Mutating an antibody Fv against an Arm DNA-binding domain

The starting design was an antibody Fv that sat across the strands and loops of an Arm DNA-binding domain-containing protein from Burkholderiales. All structures and binding outcomes described here were computed, and none was measured.

Target sequence: MSSRSLHRLNAVKVTKEVAPGYHADGGGLYLQISPSGSRSWIFRFTLAKRSREMGLGPLSAISLAEARSEAARCRKLLLNGVDPIDDRKTRVGHYCAKA

Starting design: VH: QVQLVQSGAEVKKPGSSVKVSCKASGYTFTSLSINWVRQAPGQGLEYLGIILPNLGDTNYNEKFKGRVTITADKSTSTAYMELSSLRSEDTAVYYCARPKDSSSRKDWGLSVWGQGTMVTVSS VL: DVVMTQSPLSLPVTLGQPASISCRSSQSLLDDGGNTYLYWFQQRPGQSPRRLIYQASNRDSGVPDRFSGSGSGTDFTLKISRVEAEDVGVYYCMQQRQLPYTFGQGTKLEIK

Computed backbone of the complex, before any changes:
């Protein structure tokens, strides 16, 4: 059993691909192309036998390199049993709760 | 009330071209791809290509590349498929189809189909 | 291209009995997130295709629960638990893992 490769996308594929759906970079990171042609970064993961996904932002604002860095951070959270969606909510809520 | 309504049957001579229309209603035309599929009499389904109507991006099955052109007119919510240099083996029912209108990340599979357009190529 | 192979191609079935249709892909249709880009369609005589199953195992709205899909990777099955007269037609599997999308050859279901 091999871990599937990371970094399967490149700058050309990210801008030129037409097929709607999820295009894997590896490690749970995907470029999502909608049927309208919108391009967004998605992190997919399984926790407690349930599949979840979270949006990391549109390609227009988030580069491939930035999406990879965030996916790596999310994978580390999962190794520690932390749901990346919950972690993101907690970080935002923690910031706002200083009052 | 979502519909894809196609143009009527065509009879064509070998070497000519045909342009089949697919008028969309009941949804935002630019939000979903339009796909073209054909079926020769008594045969299976064969994929032709896709258009993303917002910017007009296309991808064609290599088998038909050079003979097929897929376009969209946003002002009339209509997609077109044109097949040139017709041969008798192009005799088929031609369908347009779109994915389900779903924000669900699990389901952008083809779901809504037009009624089909019979194209007969004969001498 | 991903090659889709169905069996059997002809399926005579006694009314009320189960039916099973196999579909095999030349490449895995499963991604890392557990999505499987395999779809089943029914085409009744003289009609456009109708989707029955999406993502290998999920019934579409309005599809009777006697239809079920299973499998992952490269091997997939459509089952009809109790065939009814209205089930006559041709059944196709289709992959949307990559362009061009491709279909199986079709399985013609008939009542004996």
């Amino acid at each position: 059993m091999s871990s599937r490769s990371l970094h399967r996308l490149n700058a050309v594929k990210v801008t030129k691909e037409v097929a709607p759906g999820y295009h894997a970079d590896g490690g749970g990171l995907y470029l999502q192309i909608s049927p309208s042609g919108s391009r967004s970064w998605i992190f997919r993961f399984t926790l407690a036998k349930r599949s979840r996904e979270m949006g990391l932002g549109p390609l227009s604002a988030i580069s491939l390199a930035e999406a990879r860095s965030e996916a790596a951070r999310c994978r580390k959270l999962l190794l520690n049993g932390v749901d990346p969606i919950d972690d993101r909510k907690t970080r935002v809520g923690h910031y706002c709760a200083k009052a | 009330q979502v519909q894809l309504v196609q143009s009527g049957a065509e009879v064509k001579k070998p070497g000519s071209s045909v342009k089949v229309s697919c008028k969309a209603s009941g949804y935002t035309f630019t939000s979903l791809s339009i796909n073209w599929v054909r079926q020769a009499p008594g045969q299976g389904l064969e994929y032709l290509g896709i258009i993303l109507p917002n910017l007009g991006d296309t991808n064609y099955n290599e088998k038909f590349k050079g003979r097929v052109t897929i376009t969209a007119d946003k002002s009339t919510s209509t997609a077109y498929m044109e097949l040139s240099s017709l041969r008798s083996e192009d005799t088929a029912v031609y369908y347009c189809a779109r994915p389900k209108d779903s924000s669900s990340r699990k389901d952008w599979g083809l779901s809504v189909w037009g009624q089909g357009t019979m194209v007969t190529v004969s001498s | 291209d991903v090659v889709m192979t169905q069996s059997p191609l002809s399926l005579p079935v006694t009314l009320g009995q189960p039916a099973s249709i196999s579909c095999r892909s030349s490449q895995s249709l499963l991604d890392d997130g557990g999505n499987t880009y395999l779809y089943w369609f029914q085409q009744r005589p003289g009609q456009s295709p109708r989707r029955l199953i999406y993502q290998a195992s999920n019934r579409d709205s309005g599809v009777p629960d006697r239809f079920s899909g299973s499998g992952s990777g490269t091997d997939f099955t459509l089952k009809i638990s109790r065939v009814e007269a209205e089930d006559v037609g041709v059944y196709y599997c289709m992959q949307q893992r990559q362009l061009p999308y491709t279909f199986g050859q079709g399985t013609k279901l008939e009542i004996k």

Numbering runs sequentially along each chain, not by an antibody scheme. Binder residues are labelled VH or VL, and unlabelled residues belong to the target.

VH Ser31 and VH Ser33 made backbone hydrogen bonds with target Ser36 and Pro35, respectively. CDR-H2 covered Val18 and Pro20, and VH Trp108 in CDR-H3 lay against Gly21 and the stretch from Gln32 to Pro35. CDR-L1 met Tyr30 and Arg44. Each design was compared with the parent sequence, meaning the best one up to that point.

The first design combined VL D32I and VL L99F, which likely made it a looser binder than the parent sequence, by prediction. VL Asp32 in CDR-L1 had hydrogen-bonded to Tyr30 through its backbone, and VL Leu99 in CDR-L3 had rested on Ala19. The variant could not be placed reliably on the target, so its contacts were unknown, and this design alone could not separate the two mutations.

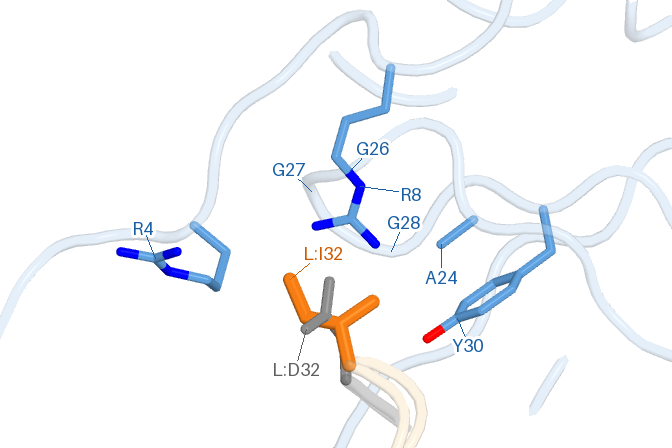
VL D32I, overlaid on the parent's pose, with the old side chain gray, the new one orange and target residues including Arg8 and Tyr30 blue. Dashes in these pictures mark polar contacts in a single prediction; the description keeps to bonds found in a majority of the models.

It seemed that VH N59L together with VL D32V left predicted affinity lower. VH Asn59 in CDR-H2 had touched Val18, while VL Asp32 had bonded to Tyr30. Both mutations replaced a polar side chain with a hydrophobic one, but no dependable structure emerged to show which mattered.

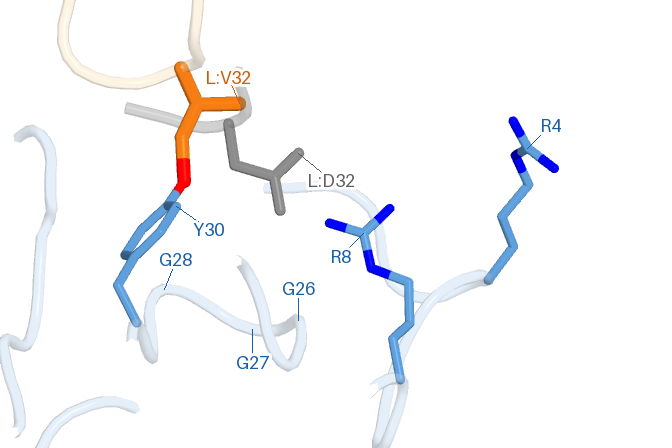
VL D32V near target Arg4, Arg8 and Tyr30.

The thing to know about VH N59I is that it weakened the modelled interaction. Isoleucine might seem a natural partner for the Val18 that VH Asn59 had touched, yet the binding geometry became uncertain. A hydrophobic neighbour was apparently not enough to make this a good place for isoleucine.

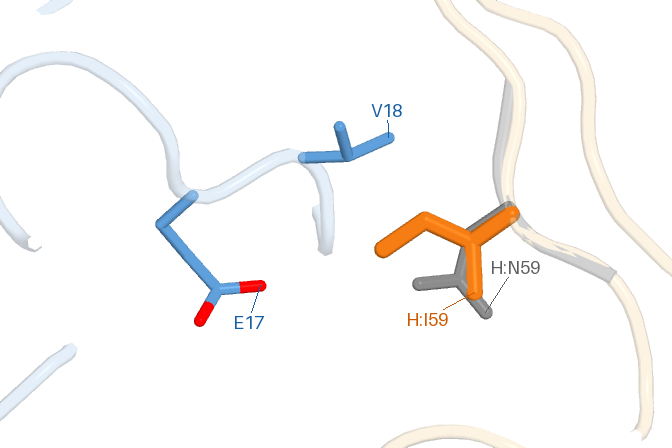
VH N59I, overlaid on the parent's pose, beside target Glu17 and Val18.

With VL Y101F present, the binder's predicted hold on the target loosened. VL Tyr101 in CDR-L3 had only grazed Pro20, and the variant gave no trustworthy pose. That slight contact did not explain the loss, although the missing hydroxyl may have had a role within the antibody.

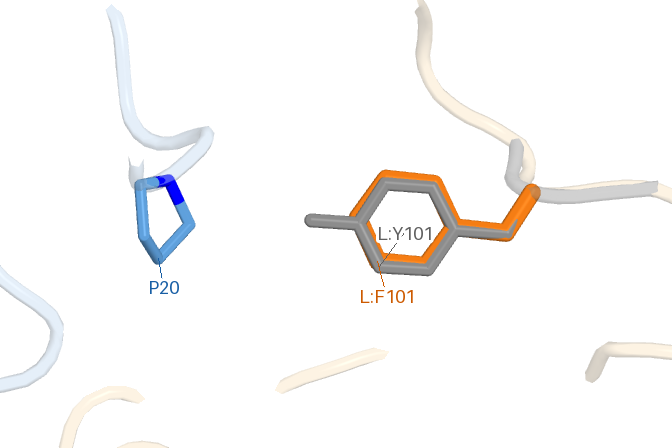
VL Y101F, overlaid on the parent's pose, beside target Pro20.

The VH S33F variant looked like a worse binder than the parent sequence in the prediction. VH Ser33 in CDR-H1 had paired its backbone with that of Pro35, and where phenylalanine would sit remained unresolved. With the main chains so close, there may have been little room for a ring.

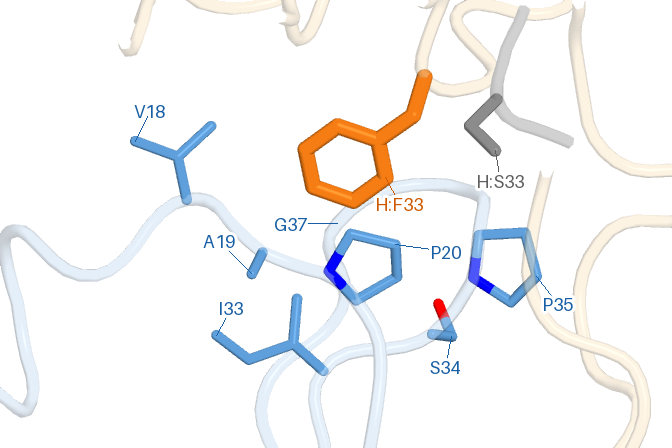
VH S33F among target Val18, Pro20 and Pro35.

Basically, VH S33T pushed predicted binding downward. Threonine keeps the hydroxyl of serine and adds only a methyl group, yet the backbone bond to Pro35 could no longer be modelled with confidence. Branching right next to the main chain may have suited this position poorly.

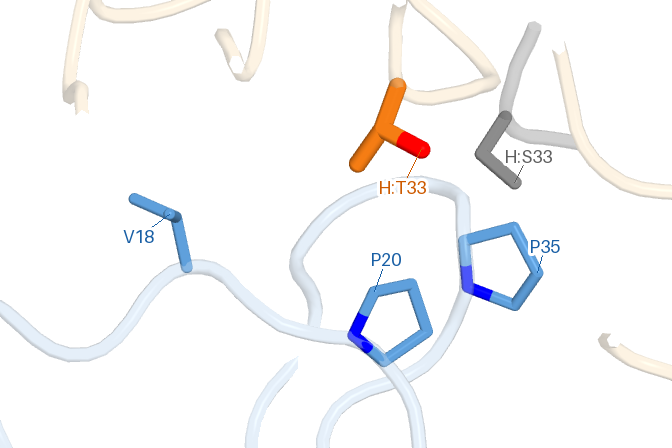
VH S33T with target Val18, Pro20 and Pro35.

On its own, VL D32I was predicted to make the Fv a looser binder than the parent sequence. The complex became too uncertain to tell whether the backbone bond to Tyr30 survived. This mutation was therefore unfavorable even without VL L99F, which suggested that a side chain can matter even where the contact runs through the backbone.

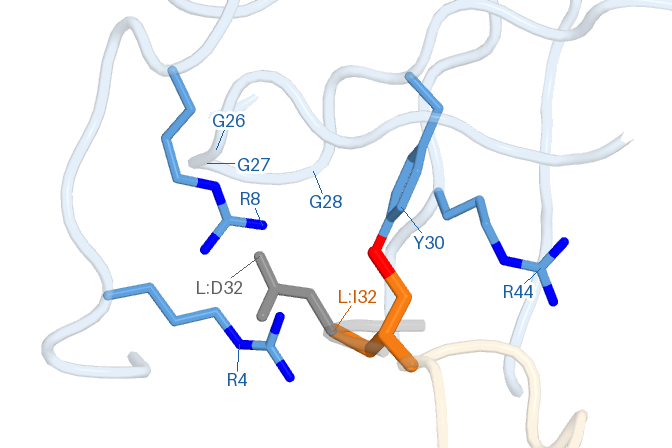
VL D32I near target Arg8, Tyr30 and Arg44.

It appeared that VH S33R left computed affinity lower. The serine's backbone pairing with Pro35 gave way to no well-defined arrangement. Arginine is long and charged, so crowding or the cost of burying a charge could have been responsible. The starting design remained the parent sequence.

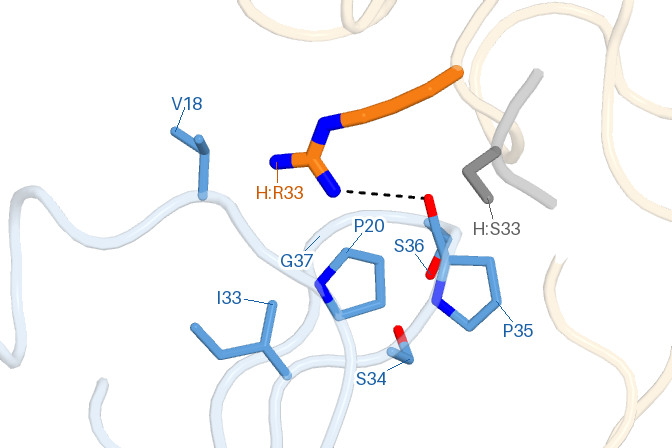
VH S33R near target Pro20, Ser34, Pro35 and Ser36.

The main point about VH S102D with VL G33F is that the pair greatly strengthened the predicted interaction. VL Gly33 in CDR-L1 had offered only a backbone hydrogen bond to Tyr30, whereas phenylalanine nestled against Tyr22, Tyr30, Ile42, Arg44 and Glu53. An aromatic ring suits such a surface of tyrosine rings, an aliphatic side chain and the carbon stems of charged residues. Next door, VL Asp32 gained packing and a hydrogen bond with Tyr30, plus a backbone bond to Arg44. VL Asp31 lost its salt bridge to Arg44, and VH Trp108 lost contact with Gly21.

At VH position 102 in CDR-H3, neither serine nor aspartate made a lasting contact. The phenylalanine was thus the more plausible contributor, though no design isolated it. Both mutations were carried forward.

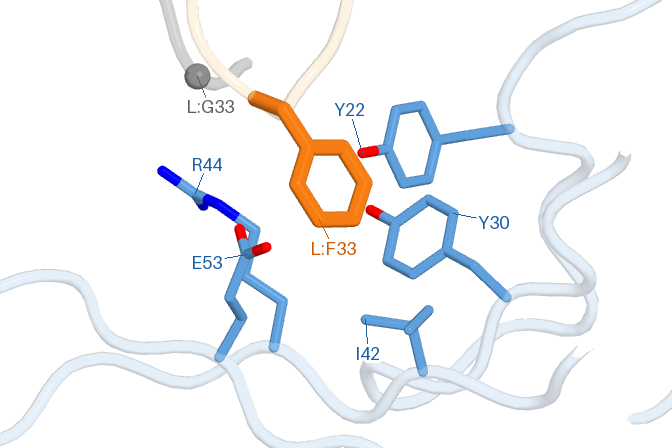
VL G33F, with the old binder overlaid on the new pose, among target Tyr22, Tyr30, Ile42, Arg44 and Glu53.

Once VH D57L was introduced, the modelled hold on the target loosened sharply. VH Asp57 in CDR-H2 had leaned on Val18 and formed a salt bridge with Arg39. Leucine kept Val18 and touched Lys16, but could not pair with a positive charge. Elsewhere, VH Leu55 gained Gly37, while VH Trp108 lost target Ile33 and Ser34. Added hydrophobic contact apparently could not replace an acid beside this basic patch.

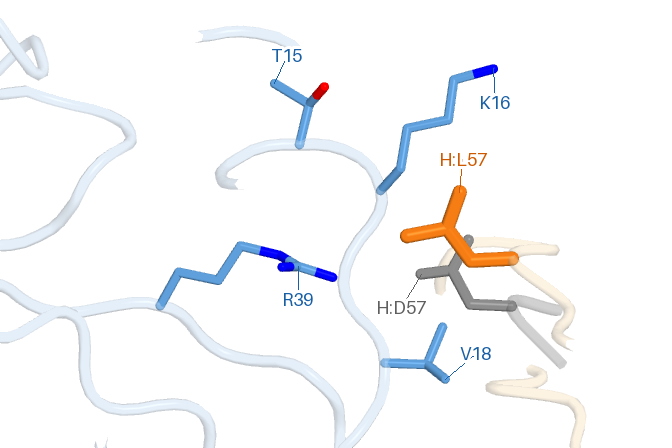
VH D57L beside target Thr15, Lys16, Val18 and Arg39.

The variant carrying VH T58A and VL N35Y looked, as modelled, like a worse binder than the parent sequence. VH position 58 only brushed Val18 with either side chain. VL Asn35 had lightly touched Tyr22, and its replacement found no stable partner, although VH Trp108 regained Gly21. These small shifts did not explain the outcome or assign it to either mutation.

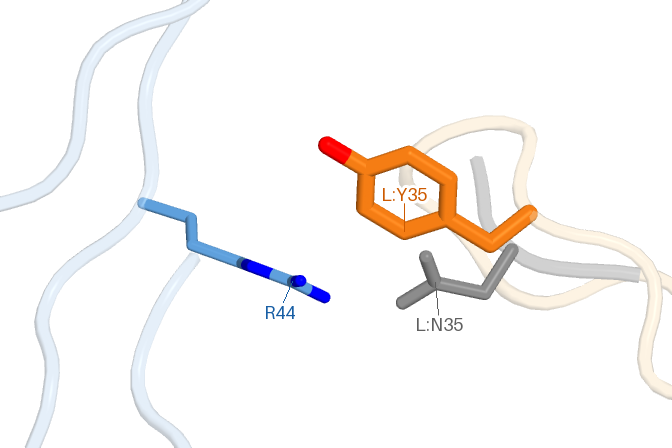
VL N35Y, with the old binder overlaid on the new pose, near target Arg44.

In short, VL D32E moved predicted binding downward. Glutamate kept the hydrogen bond and packing with Tyr30 and the backbone bond to Arg44, so the contacts did not account for the decline. One possibility is that the longer, more flexible side chain cost more to hold in place.

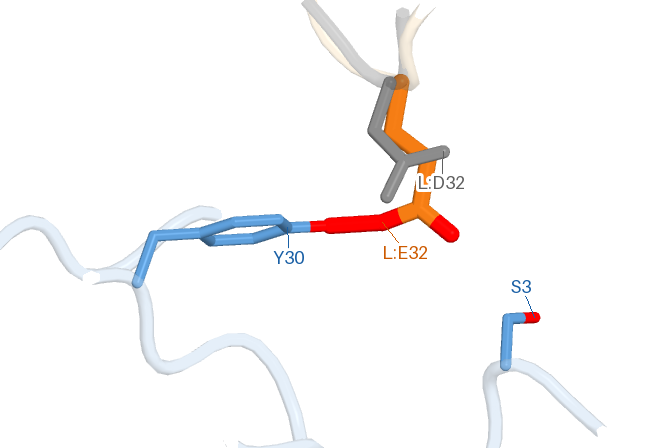
VL D32E with target Ser3 and Tyr30.

VH S33N likely made the Fv a tighter binder than the parent sequence, according to the model. Asparagine preserved the backbone pairing with Pro35 and added a side-chain hydrogen bond to that residue's backbone. VH Leu52 reached Gly37, VH Asp102 bonded to Ser34, and VH Asp57 switched its salt bridge from Arg39 to Lys16. In exchange, VH Ser31 lost its bond to Ser36 and VH Leu32 eased away from Pro35.

Asparagine is smaller than phenylalanine or arginine and lacks threonine's branch beside the backbone, which may explain its fit, although those three were tried in an earlier parent sequence. The mutation was kept.

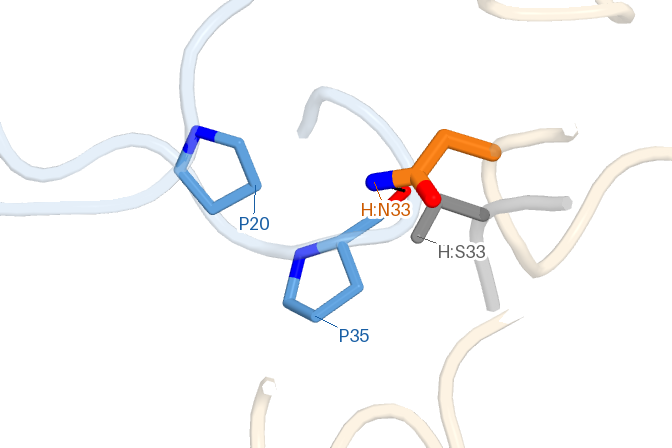
VH S33N beside target Pro20 and Pro35.

It seemed that VH R105P left predicted affinity higher. The arginine in CDR-H3 had made no consistent contact, whereas proline settled against Tyr22. Proline rings pack well on aromatic faces, and the restricted backbone may also have steadied the loop. VH Asn33 meanwhile traded its side-chain hydrogen bond for packing against Pro35. This design became the parent sequence.

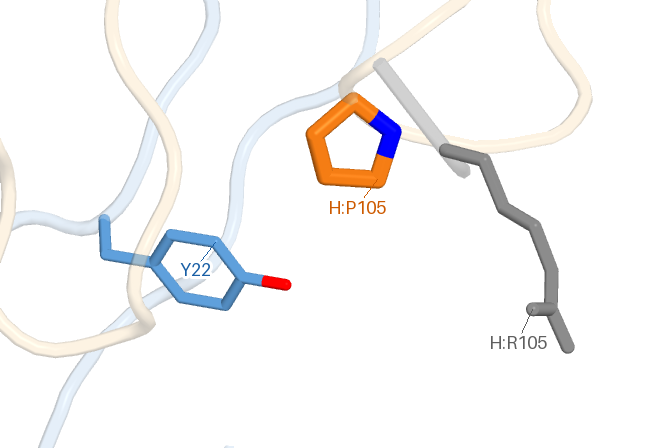
VH R105P beside target Tyr22.

The thing to note about VH L32W is that it weakened the computed interaction. VH Leu32 in CDR-H1 had only skimmed Pro35 and Ser36. Tryptophan pressed against Pro35, and VH Asn33 recovered its side-chain bond there. However, VH Asp102 lost its bond to the Ser36 backbone, VH Pro105 left Tyr22, and VH Trp108 left target Ile33. The local gain apparently came at the expense of CDR-H3.

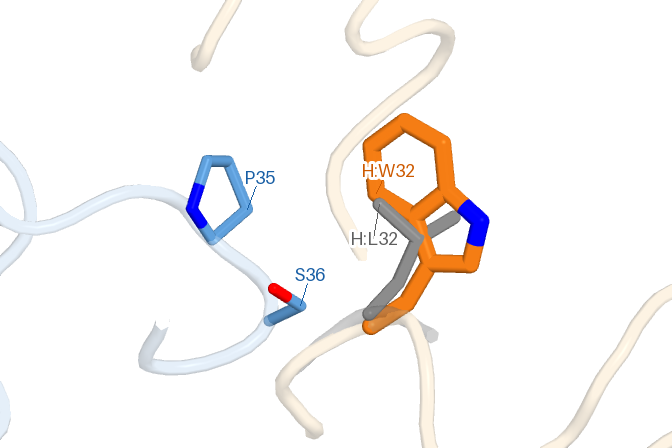
VH L32W beside target Pro35 and Ser36.

With VH I50L and VH P105W both present, the predicted hold loosened. VH Ile50 in CDR-H2 had scarcely reached Val18 and Pro20, while leucine made fuller contact with Val18, as did VH Asn59. Tryptophan at VH position 105 gave up the proline's contact with Tyr22 and found no steady substitute. That loss was a plausible cause, but the mutations were not tested separately.

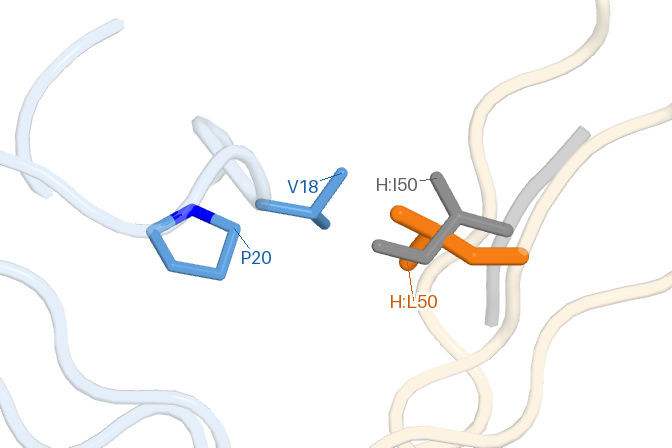
VH I50L beside target Val18 and Pro20.

The best design overall carried VH S33N, VH S102D, VH R105P and VL G33F. It was predicted to bind far better than the starting design, with a confidently modelled interface.

Final design: VH: QVQLVQSGAEVKKPGSSVKVSCKASGYTFTSLNINWVRQAPGQGLEYLGIILPNLGDTNYNEKFKGRVTITADKSTSTAYMELSSLRSEDTAVYYCARPKDDSSPKDWGLSVWGQGTMVTVSS VL: DVVMTQSPLSLPVTLGQPASISCRSSQSLLDDFGNTYLYWFQQRPGQSPRRLIYQASNRDSGVPDRFSGSGSGTDFTLKISRVEAEDVGVYYCMQQRQLPYTFGQGTKLEIK

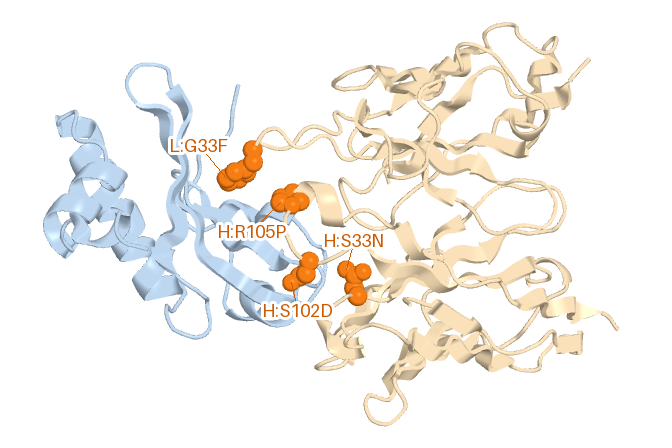
The whole final complex, with the target pale blue, the binder pale orange and side chains that differ from the start as orange spheres.

Taken together, the predictions favored a binder that covered the target's Tyr22 and Tyr30 surface with rings: phenylalanine at VL 33 and proline at VH 105. Beside them, VL 32 did best as aspartate, engaging Tyr30 and Arg44. Around Pro35, they favored a compact, polar asparagine at VH 33, supported by VH Pro99 and VH Trp108, with VH Asp102 hydrogen-bonding to Ser34 and Ser36. Near Lys16 and Arg39 they favored an acid at VH 57, while VH Leu52 and VL Leu99 supplied hydrophobic contact with Val18 and Ala19.

The predictions argued against trading the VH 57 charge for leucine, placing bulky or beta-branched residues at VH 33, and making VL 32 longer or hydrophobic. They also disfavored isoleucine at VH 59, phenylalanine at VL 101 and tryptophan at VH 32, so a larger or more hydrophobic side chain near the target was not in itself an advantage.